Editing a nanobody against Csm2

The target is the bacterial CRISPR system Cms protein Csm2: MALPNAQTIKEIIKGDTKKLVQEAERMGEHFRNLKAKRKELTTSQIRNVFGSVKKMEMKGFDANELRLLKPKLAYAAYRPGAKDGTRDLRTVLSTAIDCVEEDKEKFENFCNFFEAILAYHRAAGGK

The binder is a nanobody, numbered sequentially along its chain, and it starts as: QVQLQESGGGLVQAGGSLRLSCAASGSGEDIKFSTWYRQAPGKQREWVATMSRNGKENYASSVEGRFTLSRDNAKNTVYLQMNSLKPEDTAVYYCNLLVDLEFYWGQGTQVTVSS

A model of the two together, with the target as the first chain:
Amino acid sequence: MALPNAQTIKEIIKGDTKKLVQEAERMGEHFRNLKAKRKELTTSQIRNVFGSVKKMEMKGFDANELRLLKPKLAYAAYRPGAKDGTRDLRTVLSTAIDCVEEDKEKFENFCNFFEAILAYHRAAGGK
Amino acid sequence: QVQLQESGGGLVQAGGSLRLSCAASGSGEDIKFSTWYRQAPGKQREWVATMSRNGKENYASSVEGRFTLSRDNAKNTVYLQMNSLKPEDTAVYYCNLLVDLEFYWGQGTQVTVSS
Repeated sequence: MALPNAQTIKEIIKGDTKKLVQEAERMGEHFRNLKAKRKELTTSQIRNVFGSVKKMEMKGFDANELRLLKPKLAYAAYRPGAKDGTRDLRTVLSTAIDCVEEDKEKFENFCNFFEAILAYHRAAGGK
Repeated sequence: QVQLQESGGGLVQAGGSLRLSCAASGSGEDIKFSTWYRQAPGKQREWVATMSRNGKENYASSVEGRFTLSRDNAKNTVYLQMNSLKPEDTAVYYCNLLVDLEFYWGQGTQVTVSS
């Protein structure tokens, strides 16, 4: 599995941009491998979560609003038709949210990580 | 649609300096990440440095202390200042920008460091 472990995610959220880029790229390739097995990430189901993150980035960080994205991620990952890719993304992002706590700078790093993951997924041929 | 223009490469003597530029045009969105890679002949592409929009910077150990990232948001341009250059820094340098969920690659600029 090409998913970062919890310690690596913590370092990314603390501001390690090398690990951020490296792990987001590995996740994009992971999603491409899942697509070959018909277990691909379907990002349409997480678009509302991404929109909420972008809105919070523009309007101001709220730790409670961020935590409330975790049930939205779970809903996307476990609704009928969701595949391993969406569940894997939920696992990584839910852990990353936990690392943010009350820290605005860590929230900004989380936003960076989320965007990088989606970008690398698209770069690898995902939808 | 974003267009990248890389510049600033060339030939320099060991110990010298160069500043690479990577300018993005065609989008109103800010650069989320800027990453520089380099590739010497016969070697794999090597990560050099990354800067996030919120100013977090990390460098490869081989260049830390000698290379510095910076940006000019008004010009939507990122820079790689390369000081104390060594012959082993000789490579084609590639700019990679993340803008609006898309990665854009420059075509590469040659940096040659002579002894």

All the structures and outcomes here are computer predictions, and none has been tested by experiment.

We begin with S52L/F103D, in the binder's CDR2 and CDR3. Predicted affinity falls sharply. S52 only grazes the target's T17 and N112, while F103 rests against its A119 and Y120. The edited binder cannot be placed reliably, so we have no new contacts to inspect. A charge on that nonpolar patch could be costly, as could extra bulk at 52, and this step cannot separate them. We keep the starting sequence as the working design.

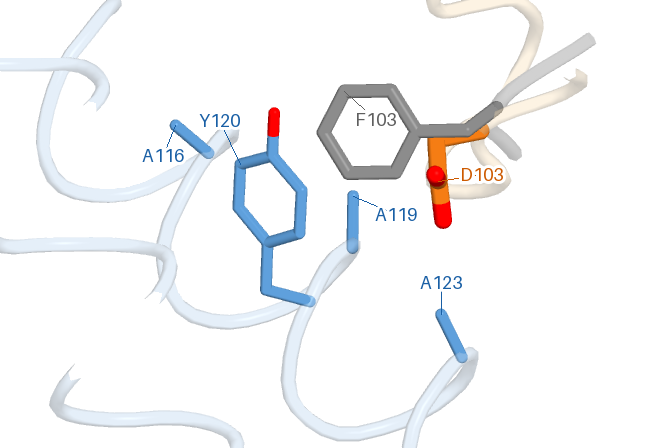
F103D near target A116, A119, Y120 and A123, with the old side chain in gray, the new one in orange and target residues in blue. In every panel, a dashed line is a polar contact in that particular model; only those that persist from model to model count as bonds in the text.

Next is F33N, in CDR1, and predicted affinity drops steeply. The phenylalanine lies against the target's L20 and N112, and with asparagine there is no dependable bound structure. A small polar amide is probably poor cover for a leucine side chain. We leave this edit behind.

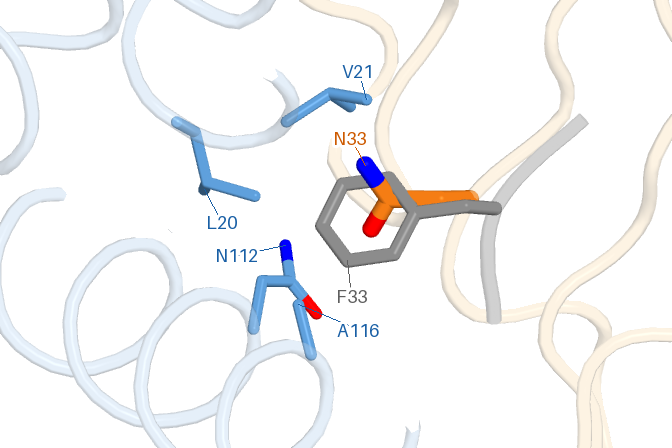
F33N beside target L20, V21, N112 and A116.

Now we try K56D, in CDR2. The result is a large fall in predicted affinity. K56 touches the target's G15 and forms a salt bridge with its E105, while the aspartate version gives no trustworthy pose. One possible reading is that such a short side chain holds its negative charge awkwardly close to E105. The working design stays as it is.

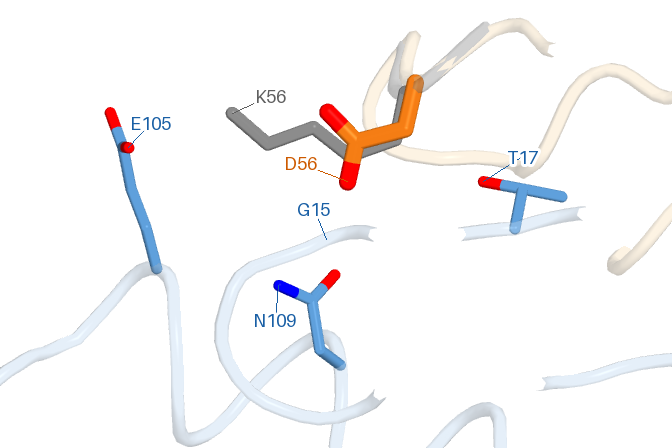
K56D with target G15, T17, E105 and N109.

At the same position, K56N raises predicted affinity by a wide margin. Asparagine keeps the contact with target G15, gives up the salt bridge to E105 and makes a hydrogen bond to N109. So the salt bridge is dispensable, and losing it is unlikely to explain the aspartate result. Asparagine is about the same size as aspartate, but it is neutral and can donate a hydrogen bond, which seems to suit this spot. K56N enters the working design.

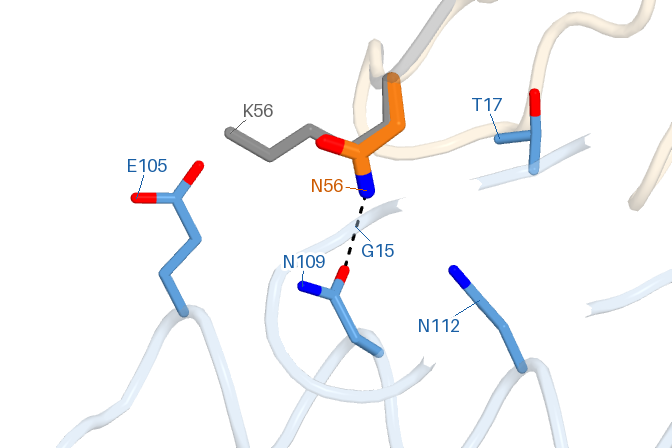
K56N among target G15, T17, E105, N109 and N112.

Over in CDR3, we make F103L, and predicted affinity rises. Leucine meets the same target residues as phenylalanine, A119 and Y120, and the binder's L98 gains a contact with target A116. Perhaps the smaller hydrophobic side chain lets the loop settle against the helix in this version of the binder. We carry F103L forward.

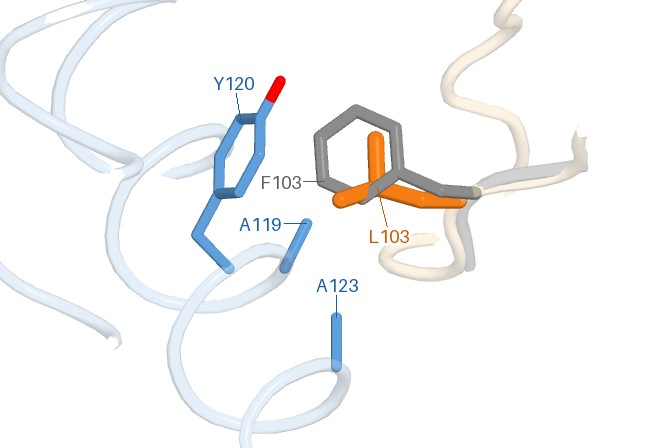
F103L next to target A119, Y120 and A123.

The next step pairs N54I/L103I. Here predicted affinity falls a long way. In CDR2, N54 hydrogen bonds to the target's E108, N109 and N112, whereas isoleucine merely leans on E108. I103 keeps target A119 and Y120 and adds A123, and the binder's R53 gains a salt bridge to target E57. The lost hydrogen bonds are the natural suspect, although isoleucine at 103 may share the blame. We take neither edit.

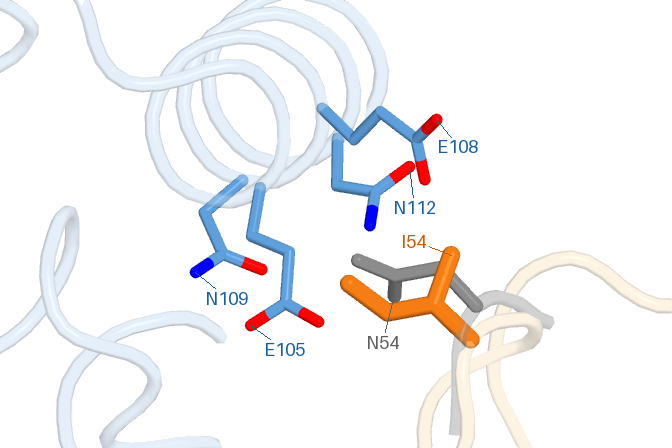
N54I facing target E105, E108, N109 and N112.

With N58S, also in CDR2, predicted affinity holds about level. Like asparagine, serine hydrogen bonds with target T17, in a network involving both backbone and side chains. It also reaches the backbone of target K18, while the binder's N54 loses touch with E108. Either small polar residue appears able to serve here, and the working design keeps N58.

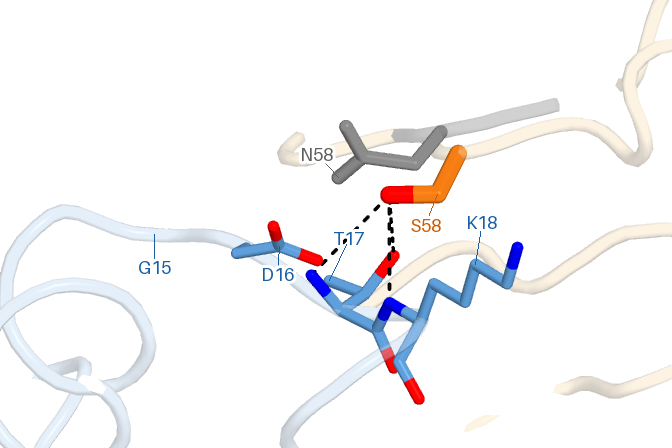
N58S alongside target G15, D16, T17 and K18.

We return to CDR3 for L98F/L103I. Predicted affinity falls. F98 keeps leucine's contacts with target A116 and A119 and extends to Y120, and I103 touches the same residues as L103. Farther off, the binder's F33 gains target A116, but K32 loses its hydrogen bond to N112 and N54 its close fit against E108. The ring or the beta-branched isoleucine may shift how the binder sits, but neither is tested alone. We keep both leucines.

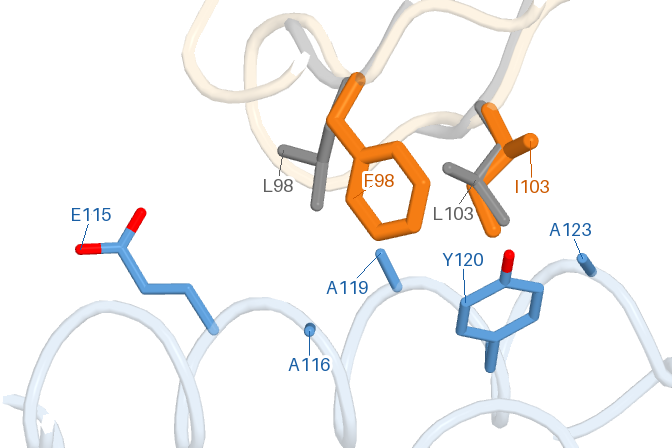
L98F/L103I with target E115, A116, A119, Y120 and A123.

Then comes F33L/V99I, spanning CDR1 and CDR3, and we see a rise in predicted affinity. L33 stays on the target's L20 but lets go of N112. V99 has no lasting target contact, and I99 only brushes E115. Around them, the binder's L98 trades target A119 for E115, the L101 backbone hydrogen bonds to E115, and framework R45 forms a salt bridge with target E25. The hydrogen bonds from binder K32 to N112 and from N54 to E108 disappear.

This looks like a small reseating of the interface, which we cannot credit to either edit alone. It does fit the idea that position 33 needs a hydrophobic side chain without needing a ring. Both edits join the working design.

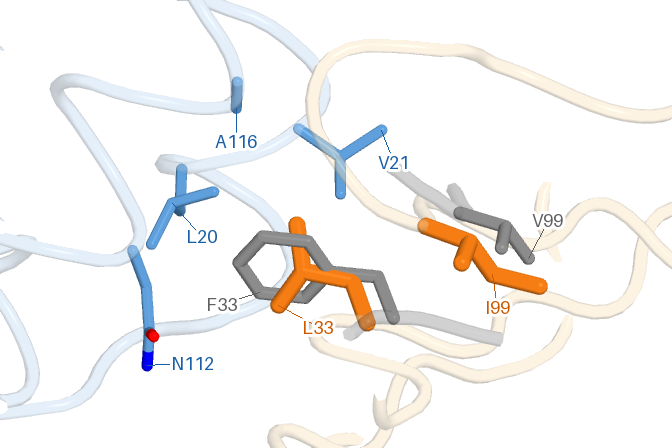
F33L/V99I, with target L20, V21, N112 and A116 drawn.

Next door in CDR1, K32Y leaves predicted affinity essentially unchanged. Lysine forms salt bridges with the target's E57 and E115, but it also sits near the like charge of target K54. Tyrosine hydrogen bonds to K54 and E57 instead, and still lies against N112 and E115. Binder L98 and L101 pick up target A119 and R122, respectively, while R45 loses its salt bridge. The gains and losses plausibly cancel, and we stay with K32.

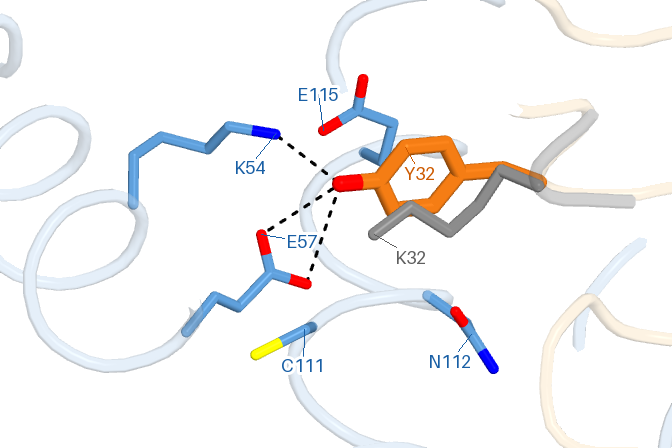
K32Y amid target K54, E57, C111, N112 and E115.

In CDR2 we now try N56E/E57F, and predicted affinity hardly moves. E56 preserves the contact with target G15 and the hydrogen bond to N109, despite the nearby like charge of E105. The binder's residue 57 only skims target T17, whether it is glutamate or phenylalanine. So a negative charge at 56 can be tolerated, at least in this pair. Glutamate's extra length may allow a placement that aspartate cannot reach, though other residues have also changed since that step. We adopt neither edit.

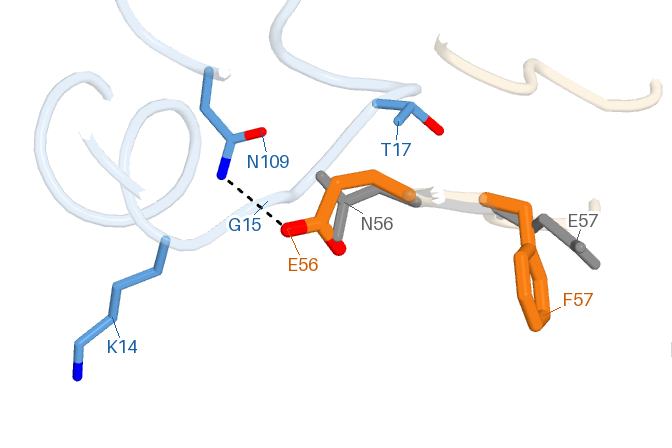
N56E/E57F near target K14, G15, T17 and N109.

Our next edit is L101Y, in CDR3. Predicted affinity stays about where it was. Leucine nestles against the target's F50, E115 and L118, with a backbone hydrogen bond to E115. Tyrosine keeps all this and adds F114, while binder L33 slips off target L20 and K32 moves away from K54 and N112. There seems to be room for a ring, but no net benefit, so L101 remains.

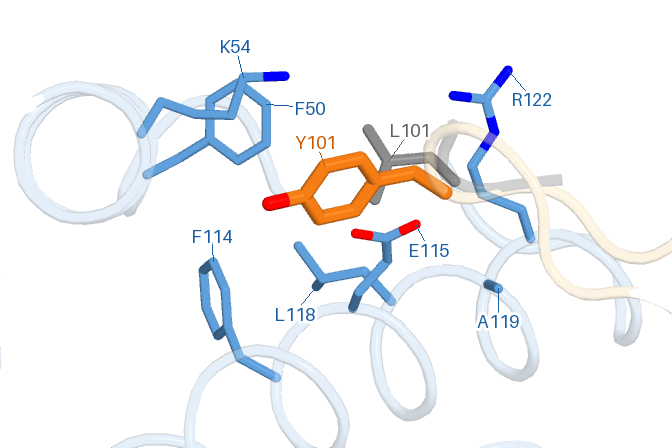
L101Y with target F50, K54, F114, E115, L118, A119 and R122.

One residue along, E102Q makes no real difference to predicted affinity. The salt bridge with target R122 becomes a simple side-chain contact. That charge pair apparently contributes little, as often happens when water competes for both partners. We retain E102.

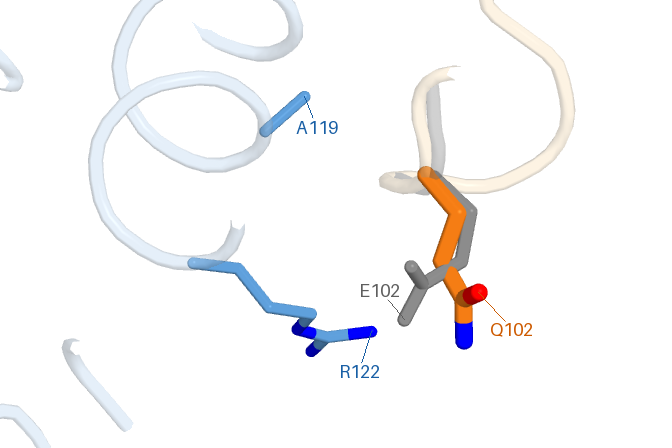
E102Q beside target A119 and R122.

For D100E, in the same loop, predicted affinity is again steady. Both residues hydrogen bond to target E115 through their own backbone, so a longer side chain presumably has little to alter. The working design keeps D100.

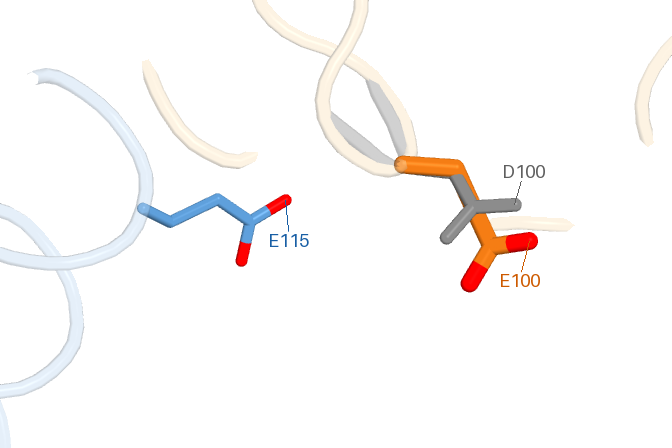
D100E next to target E115.

Now we make K32R/L103F, and predicted affinity comes out much the same. Arginine keeps the salt bridges to target E57 and E115, remains near K54, and adds a contact with C111 and a hydrogen bond to N112. F103 covers target A119 and Y120 just as leucine does. Arginine may be offsetting a cost of phenylalanine, or leucine's earlier advantage may depend on its surroundings. The contacts do not tell us which, and we pass on both edits.

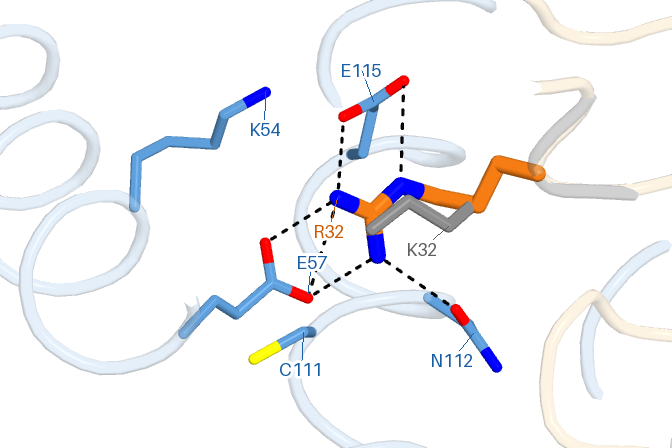
K32R among target K54, E57, C111, N112 and E115.

With E57Y/E102N, in CDR2 and CDR3, predicted affinity shows no clear change. The binder's residue 57 still makes only glancing contact with target T17, and N102 replaces the salt bridge to target R122 with a hydrogen bond. This agrees with the earlier signs that both positions are permissive. Neither edit is carried forward.

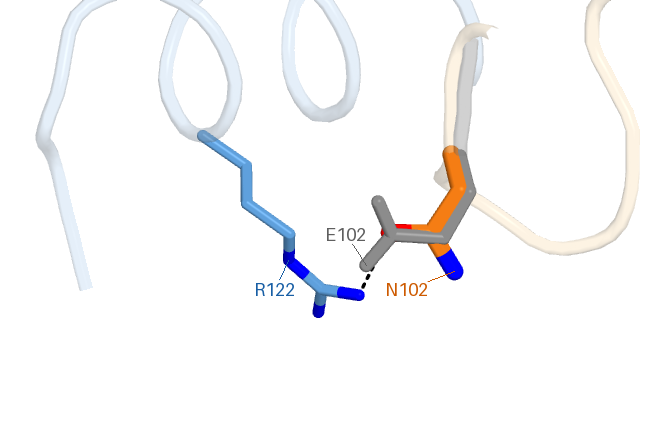
E102N facing target R122.

The best design overall is therefore F33L/K56N/V99I/F103L, with a confidently modelled interface and a predicted affinity far above that of the start. Its sequence is: QVQLQESGGGLVQAGGSLRLSCAASGSGEDIKLSTWYRQAPGKQREWVATMSRNGNENYASSVEGRFTLSRDNAKNTVYLQMNSLKPEDTAVYYCNLLIDLELYWGQGTQVTVSS

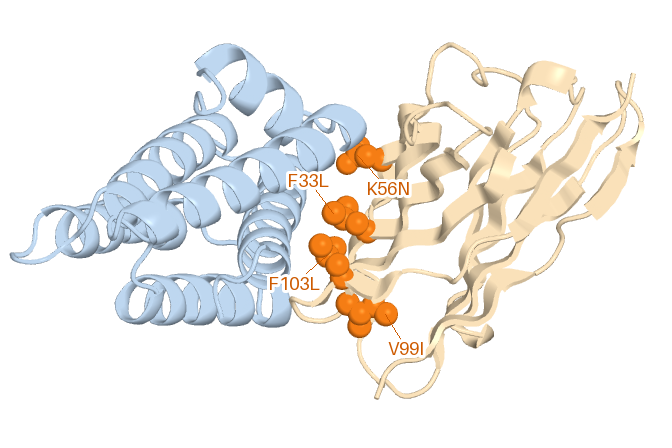
The whole final complex, with the target in pale blue, the binder in pale orange and the side chains that differ from the start as orange spheres.

So what does this target want from a binder? The predictions favor hydrophobic side chains on its nonpolar helical patches: leucine at binder position 33 against target L20, leucine or tyrosine at 101 against F50 and L118, and leucines at 98 and 103 along A116, A119 and Y120. The final design also has isoleucine at 99, though its own contribution is unknown.

In CDR2, they favor small, neutral hydrogen bonders. Asparagine at 56, reaching target N109, gives the clearest predicted gain from a single edit. Asparagine at 54 engages target N109 and N112, and asparagine or serine at 58 holds T17. Binder T50 and framework W47, never edited, also meet the target around T17, K18 and V21. Position 32 accepts a long side chain that can hydrogen bond or pair with target E57, while binder positions 57, 100 and 102 tolerate every substitution tried.

The predictions argue against asparagine at 33 and aspartate at 56. They also caution against leucine at 52, isoleucine at 54, phenylalanine at 98, and aspartate or isoleucine at 103, though we see those only in paired edits. On this surface they favor a good fit in size and polarity over simply adding contacts or salt bridges.